The site on this Acinetobacter RidA family protein posed a problem of mixed chemistry: hydrophobic side chains, spread over helix and loop, lay beside acidic ones. A binder had to cover the greasy surface while leaving the carboxylates with water or a polar partner. Nothing was measured here, and all structures and outcomes came from computational prediction.

Target sequence: MTFSNPDIGYFEQDLFDAFSFSQIAETEHMVFFSGVAPLKGGLADLQLIGSNSSEQLSFVLDIIEKCLKHSNLEKKNIIAWTFYTTDIQEFAAKASPVLNQWLEGHKPTSTTVEVSGLIHPEQTIEITVTALRT

Starting nanobody (VHH): EVQLVESGGGLVQPGGSLTLSCAASGFSLSDYWNAWYRQAPGKKRELVAGIGTGGSTVYMDSVKGRFTISRDNAKNSVYLQMNSLRAEDTAVYYCAAANFSYEDGSHIELYWGQGTLVTVSS

Computed backbone of the complex, before any changes:
């Protein structure tokens, strides 16, 4: 079992160390990503990426794709993902076409929930991913 | 009032040793992730060593085997023992303490000291 924090333009290593988490956990068959947030940087310069929910979603999907590539996986290897949003009406109206196009016909299991807040006050979305090696 | 105060910097020849100290007041270091960062002129601040609330340690690659971070909870202090110093270790060294903040939807509670200069020169 391997834990890694790839250098992909996301969090710096000091953030992972300070809060005791890893971005990717890999077993022989299963790969797990920590929740991907529209945030970038380290303890001293952590910043929100995206001035609205659409830009935030775009960044989060880009980071997920880079995590998949790091693990030698593709979008079709995603078996489950969970969406945490601060505005479920906006998510339902605007996110579905983007996600459908991003998935390119792949249909992982999905859960979507509205939450009262995420770790950054202006963050609107966070996505957890479970993937399977084929 | 929350404060971190570094000491122990100075001028040393290559191969020498220094011990940096960081004393905290206004809060307990044992509740925070503690770290030493450094910043050389014209460079970004970089993590040198960190110590978690449970005592686990991390080090940047270039200092592994030469530097040791430790914490004394009774003295509310964190230390950096620096051995086999090189010219490349010349920098201002900063003590840091970090934890999640849960107030008003905040994010990271991060405290810095004012820094202590280490100069490694022949």
């Amino acid at each position: 079992m391997t834990f890694s924090n790839p250098d992909i333009g996301y969090f710096e290593q000091d953030l992972f160390d300070a809060f005791s988490f890893s971005q990717i956990a890999e077993t022989e068959h299963m790969v797990f990503f920590s929740g991907v947030a529209p945030l970038k940087g380290g303890l001293a310069d952590l910043q929100l990426i995206g001035s609205n929910s659409s830009e935030q979603l775009s960044f989060v999907l880009d980071i997920i794709e880079k995590c998949l590539k790091h693990s030698n996986l593709e979008k079709k290897n995603i078996i489950a993902w969970t969406f945490y949003t601060t505005d479920i009406q906006e998510f339902a109206a605007k996110a579905s076409p983007v996600l459908n196009q991003w998935l390119e016909g792949h249909k992982p299991t999905s859960t979507t929930v509205e939450v009262s807040g995420l770790i950054h006050p202006e963050q609107t979305i966070e996505i957890t991913v479970t993937a399977l090696r084929t | 009032e929350v404060q971190l105060v570094e000491s122990g910097g100075g001028l040393v020849q290559p191969g020498g040793s220094l011990t940096l100290s960081c004393a905290a007041s206004g809060f307990s270091l044992s509740d925070y992730w503690n770290a030493w960062y450094r910043q050389a002129p014209g460079k970004k601040r970089e993590l040198v060593a960190g110590i978690g609330t449970g005592g686990s340690t991390v080090y940047m690659d270039s200092v592994k085997g030469r530097f040791t971070i430790s914490r004394d909870n009774a003295k509310n202090s964190v230390y950096l023992q620096m051995n086999s110093l090189r010219a490349e270790d010349t920098a201002v060294y900063y003590c840091a303490a970090a934890n999640f903040s849960y107030e008003d939807g905040s994010h990271i509670e991060l405290y810095w000291g004012q820094g202590t200069l280490v100069t490694v020169s022949s």

Residues are numbered sequentially along each chain, not by an antibody scheme. At the start, binder W33 in CDR1 lay against target D17, A18 and L43, while CDR3 residues A98, F100, I108 and L110 together covered target F19, L43 and I119. Binder framework residues Y37 and L47 met target D14, Y37 with a hydrogen bond, and V58 in CDR2 met target D17. Each variant was compared with the parent sequence, meaning the best design up to that point.

## N99F

The CDR3 substitution N99F came out behind in the prediction. Asparagine and phenylalanine both only grazed target F19, so the ring added little. Elsewhere, binder I108 gained a contact with target I119 while binder A98 lost its contact with target L43, possibly a poor trade.

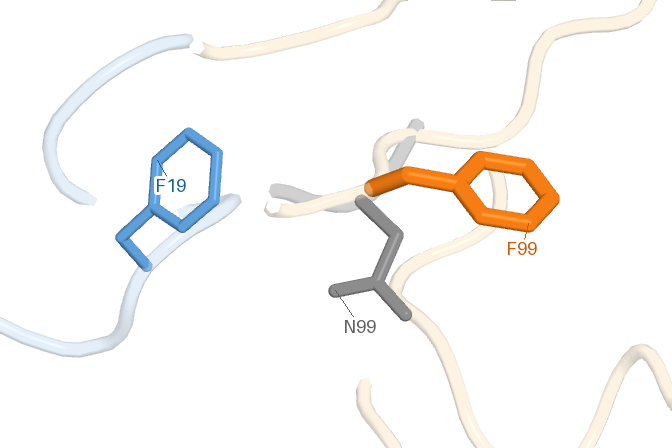
N99F beside target F19, with the old side chain in gray, the new one in orange and the target in blue. The close-ups each come from a single predicted structure, whose polar contacts are dashed; a bond that most other predictions lack is treated as absent in the text.

## S106P

S106P, also in CDR3, came out ahead and was carried forward. Serine had hardly reached target I119, whereas proline rested against target L118. The added nonpolar contact may have helped, as may the removal of a hydroxyl from beside a hydrophobic loop.

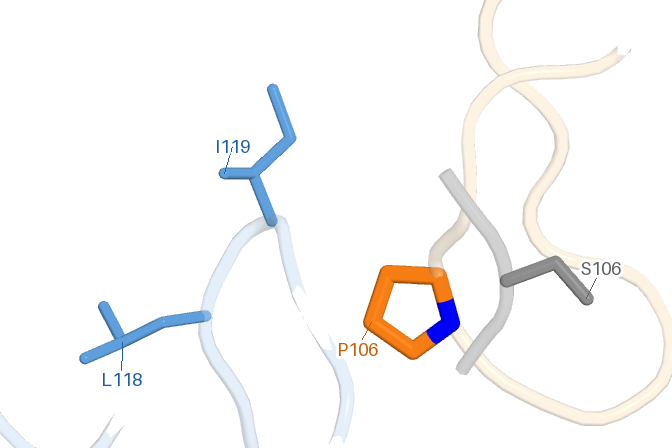
S106P with target L118 and I119.

## L110Y

The prediction put L110Y far behind the parent sequence. The CDR3 leucine had sat against target L43, which tyrosine only brushed. A long, flat side chain with a polar tip probably fitted this aliphatic contact poorly.

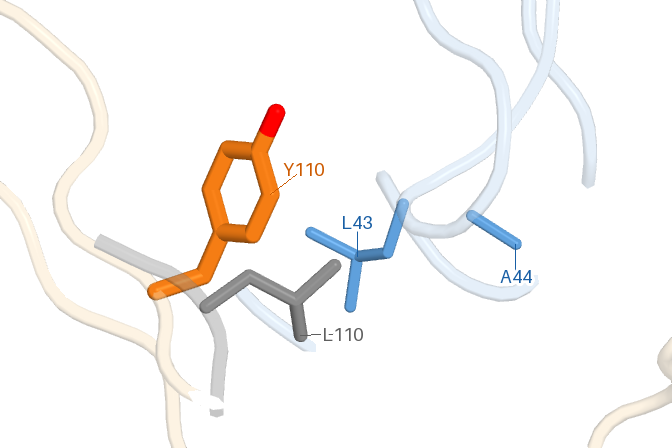
L110Y with target L43 and A44.

## I108G

I108G fell far behind. Isoleucine in CDR3 had leaned on target F19, and with glycine the binder could not be placed reliably. Lost hydrophobic surface and a looser backbone were both plausible causes.

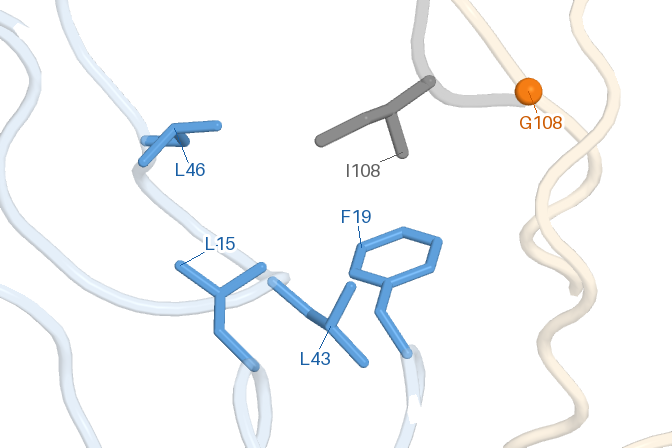
I108G with target L15, F19, L43 and L46.

## P106A

P106A came out about level with the parent sequence, which kept its proline. The contact with target L118 gave way to glancing ones along target L118, I119, H120 and P121. The proline ring therefore seemed dispensable when a small nonpolar group took its place.

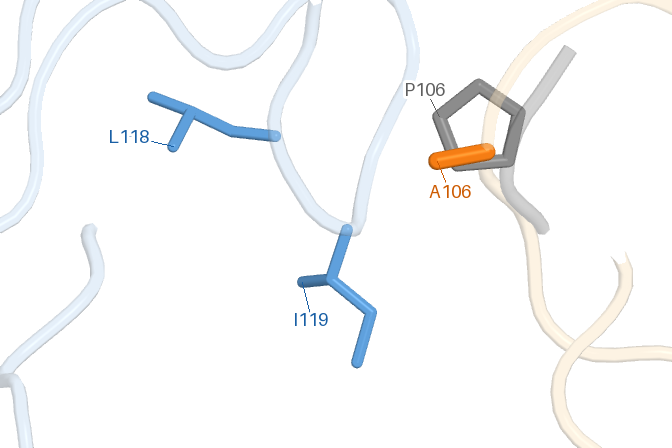
P106A with target L118 and I119.

## I108V

The conservative substitution I108V landed behind in the prediction. Both side chains contacted target F19, so the contacts alone did not explain the drop. Valine is one carbon smaller, and together with the larger loss for glycine, this suggested that hydrophobic volume mattered here.

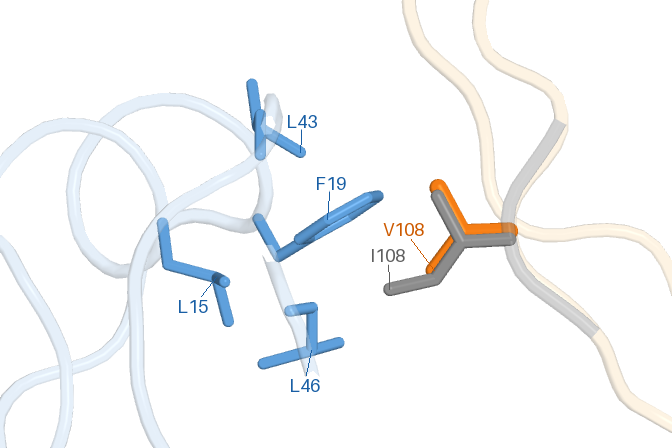
I108V with target L15, F19, L43 and L46.

## W33V

In CDR1, W33V came out far behind. Tryptophan had spanned target D17 and A18 on the helix and L43 in a loop, whereas the valine variant had no dependable binding geometry. A short branched side chain presumably could not bridge those two parts of the site.

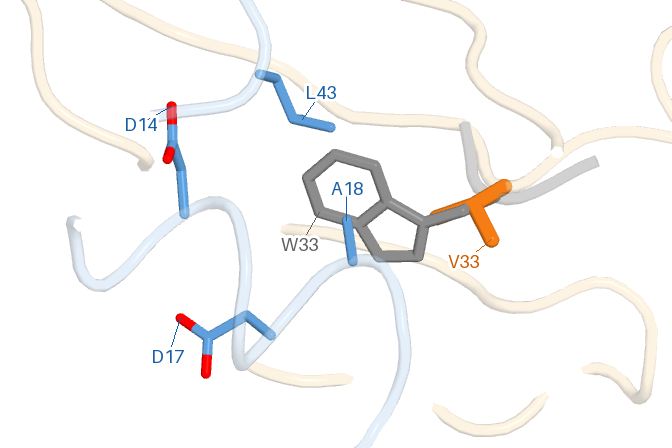
W33V with target D14, D17, A18 and L43.

## W33R

W33R also trailed the parent sequence by a wide margin. Arginine could in principle pair with target D17, but the prediction settled on no trustworthy complex. Opposite charge appeared to be no substitute for the broad ring that had also covered target A18 and L43.

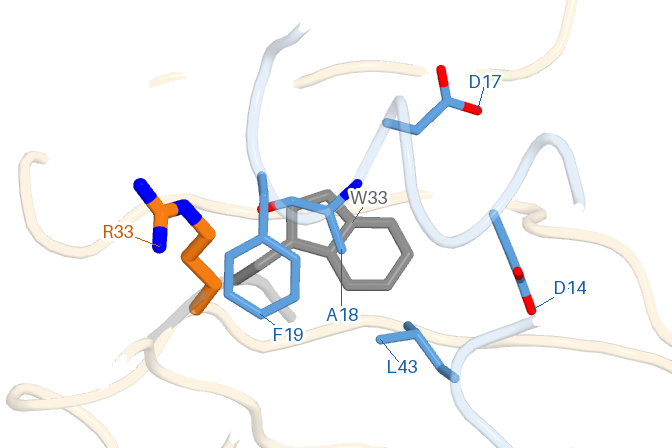
W33R with target D14, D17, A18, F19 and L43.

## P106G

P106G made little difference to the prediction, and proline stayed. Glycine only skimmed target L118 and I119, giving up proline's closer fit to L118. Since both glycine and alanine matched proline, the earlier gain may have owed more to losing serine than to rigidity or packing.

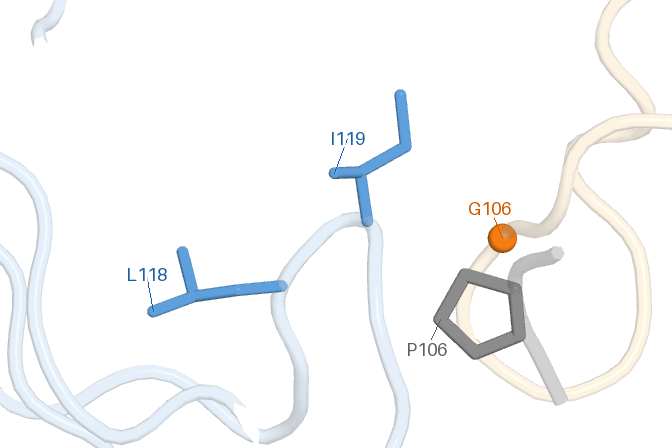
P106G with target L118 and I119.

## A98M

With A98M in CDR3, the design dropped far behind. Alanine had contacted target L43, and methionine reached target A18 and F19 as well. The extra contacts did not account for the loss, though a long side chain may have crowded a space suited to a methyl group.

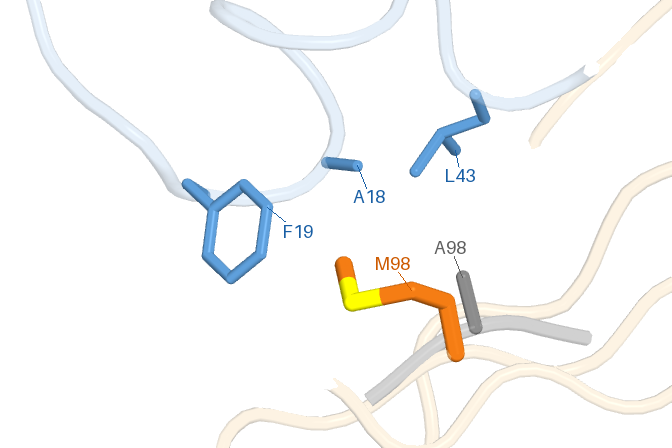
A98M with target A18, F19 and L43.

## N99R

N99R came out ahead in the prediction and joined S106P in the parent sequence. Like asparagine, arginine made only marginal contact with target F19, so no new interaction explained the gain. A flexible, positively charged side chain might have suited the acidic site in a way that neither asparagine nor phenylalanine did.

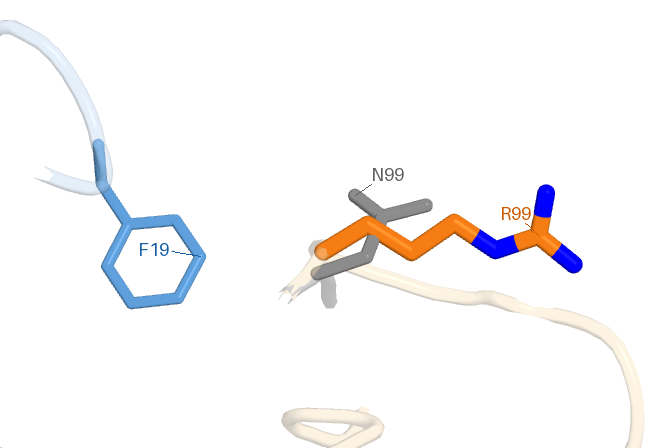
N99R with target F19.

## P106I

P106I finished behind the updated parent sequence. Proline had lain along target G117 and L118, while isoleucine met target I119 instead, and binder I108 lost its own contact with that residue. The branched side chain may have displaced its neighbor, consistent with the tolerance for smaller alanine and glycine.

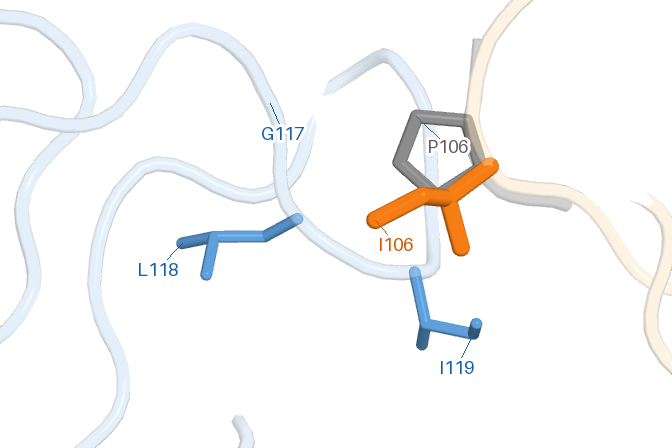
P106I with target G117, L118 and I119.

## W33Y

The aromatic exchange W33Y came out far behind. Tyrosine retained the contacts with target D17, A18 and L43, so no missing partner explained the result. Its smaller ring probably covered the same residues less fully than the indole had.

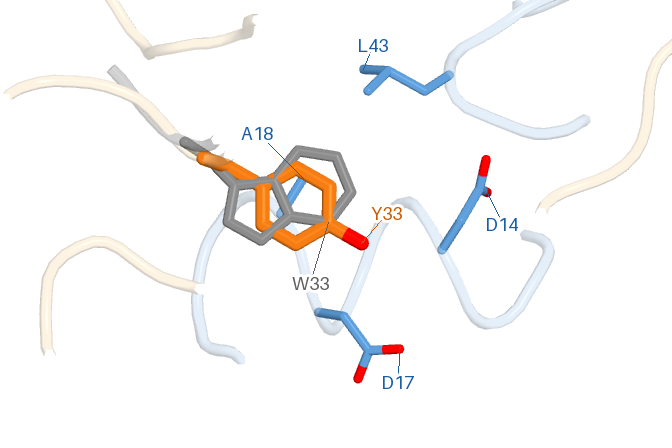
W33Y with target D14, D17, A18 and L43.

## H107L

The CDR3 variant H107L ended far behind in the prediction. Histidine had scarcely touched target I119, whereas leucine engaged target L39, L46 and H120, and the binder shifted position. Binder L47 gained target D17, and binder I108 gained target L43 and L46. However, binder Y37 lost both its hydrogen bond and its packing with target D14, and a salt bridge between binder K44 and target E12 disappeared. The new contacts apparently did not repay the loss of these polar anchors.

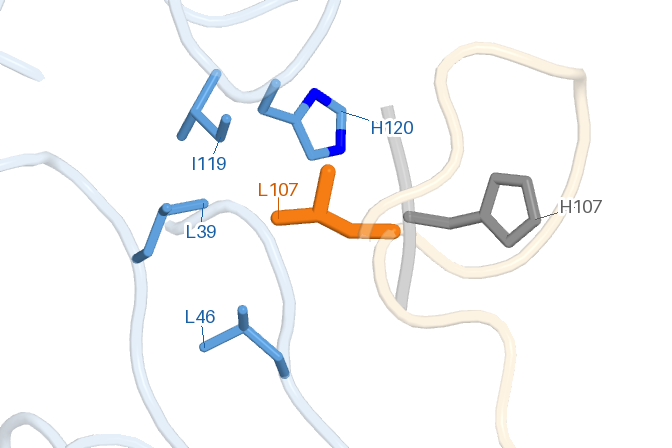
H107L with target L39, L46, I119 and H120, the old binder superimposed on the new pose.

## F100I

F100I moved ahead of the parent sequence and was kept. Isoleucine preserved this CDR3 position's contacts with target F19 and I119, and binder P106 now reached target I119 too. The more compact side chain may have let the loop settle closer to the target.

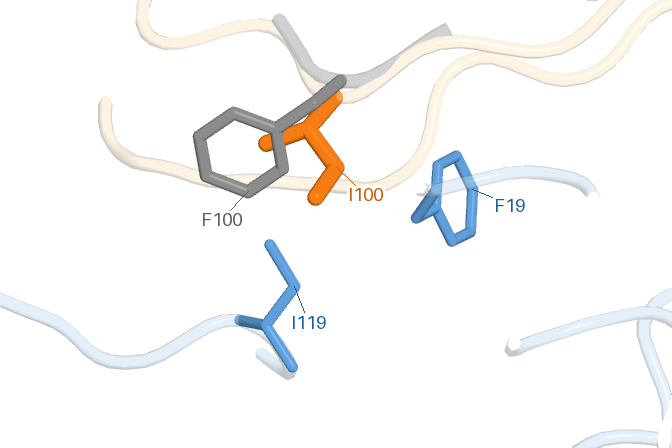
F100I with target F19 and I119.

## W33L

W33L left the design far behind in the prediction. Where tryptophan had covered target D17, A18 and L43, leucine yielded no reliable arrangement of the complex. As with valine, hydrophobic character alone seemed insufficient.

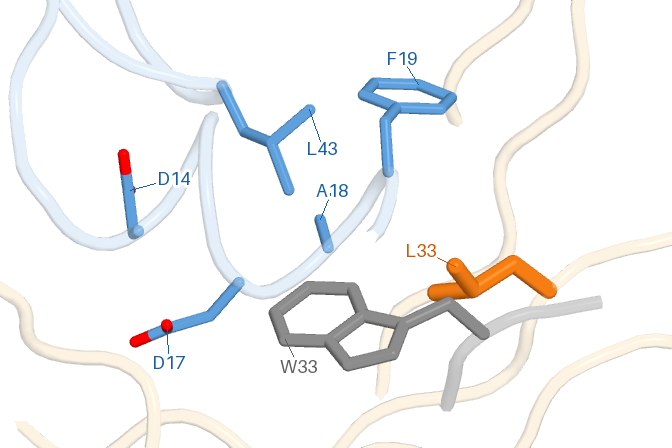
W33L with target D14, D17, A18, F19 and L43.

## The best design and what the target favored

The best variant was N99R+F100I+S106P, which came out far ahead of the start and had a confidently predicted interface.

Final sequence: EVQLVESGGGLVQPGGSLTLSCAASGFSLSDYWNAWYRQAPGKKRELVAGIGTGGSTVYMDSVKGRFTISRDNAKNSVYLQMNSLRAEDTAVYYCAAARISYEDGPHIELYWGQGTLVTVSS

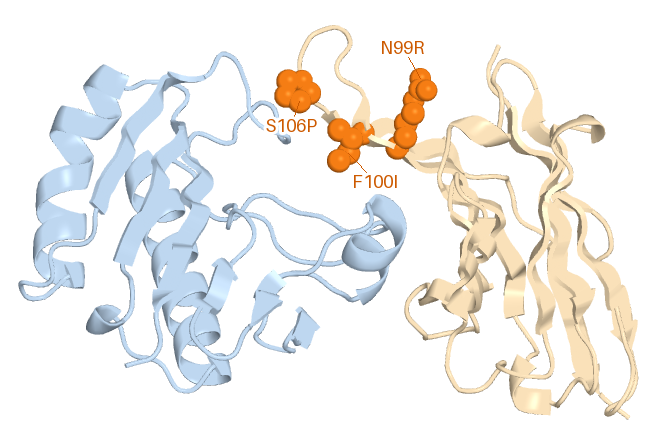
The whole final complex, with the target in pale blue, the binder in pale orange and side chains that differ from the start as orange spheres.

The predictions favored a closely fitted hydrophobic center. Binder position 33 needed tryptophan across target D17, A18 and L43, and every replacement tried fell far behind. Around target F19, L43 and I119, the preferred binder residues were a small alanine at 98, isoleucine at 100 and 108, and leucine at 110. Proline, alanine and glycine served about equally at binder position 106, and arginine was the best residue tried at 99 despite little direct contact.

The modelled framework supplied partners for the target's acids: binder Y37 hydrogen-bonded to target D14, and binder K44 formed salt bridges with target E12 and D45. Binder L47, V58 and W112 lay against target D14, D17 and A44, respectively. None of these positions was varied, so their individual importance remained untested.

The predictions argued against adding bulk at binder positions 98 and 110, shrinking 108, using phenylalanine at 99, or placing serine or isoleucine at 106. They also disfavored leucine at 107, which gained hydrophobic contacts while polar ones were lost. Overall, they favored side chains of the right size and shape over those that simply touched more of the target.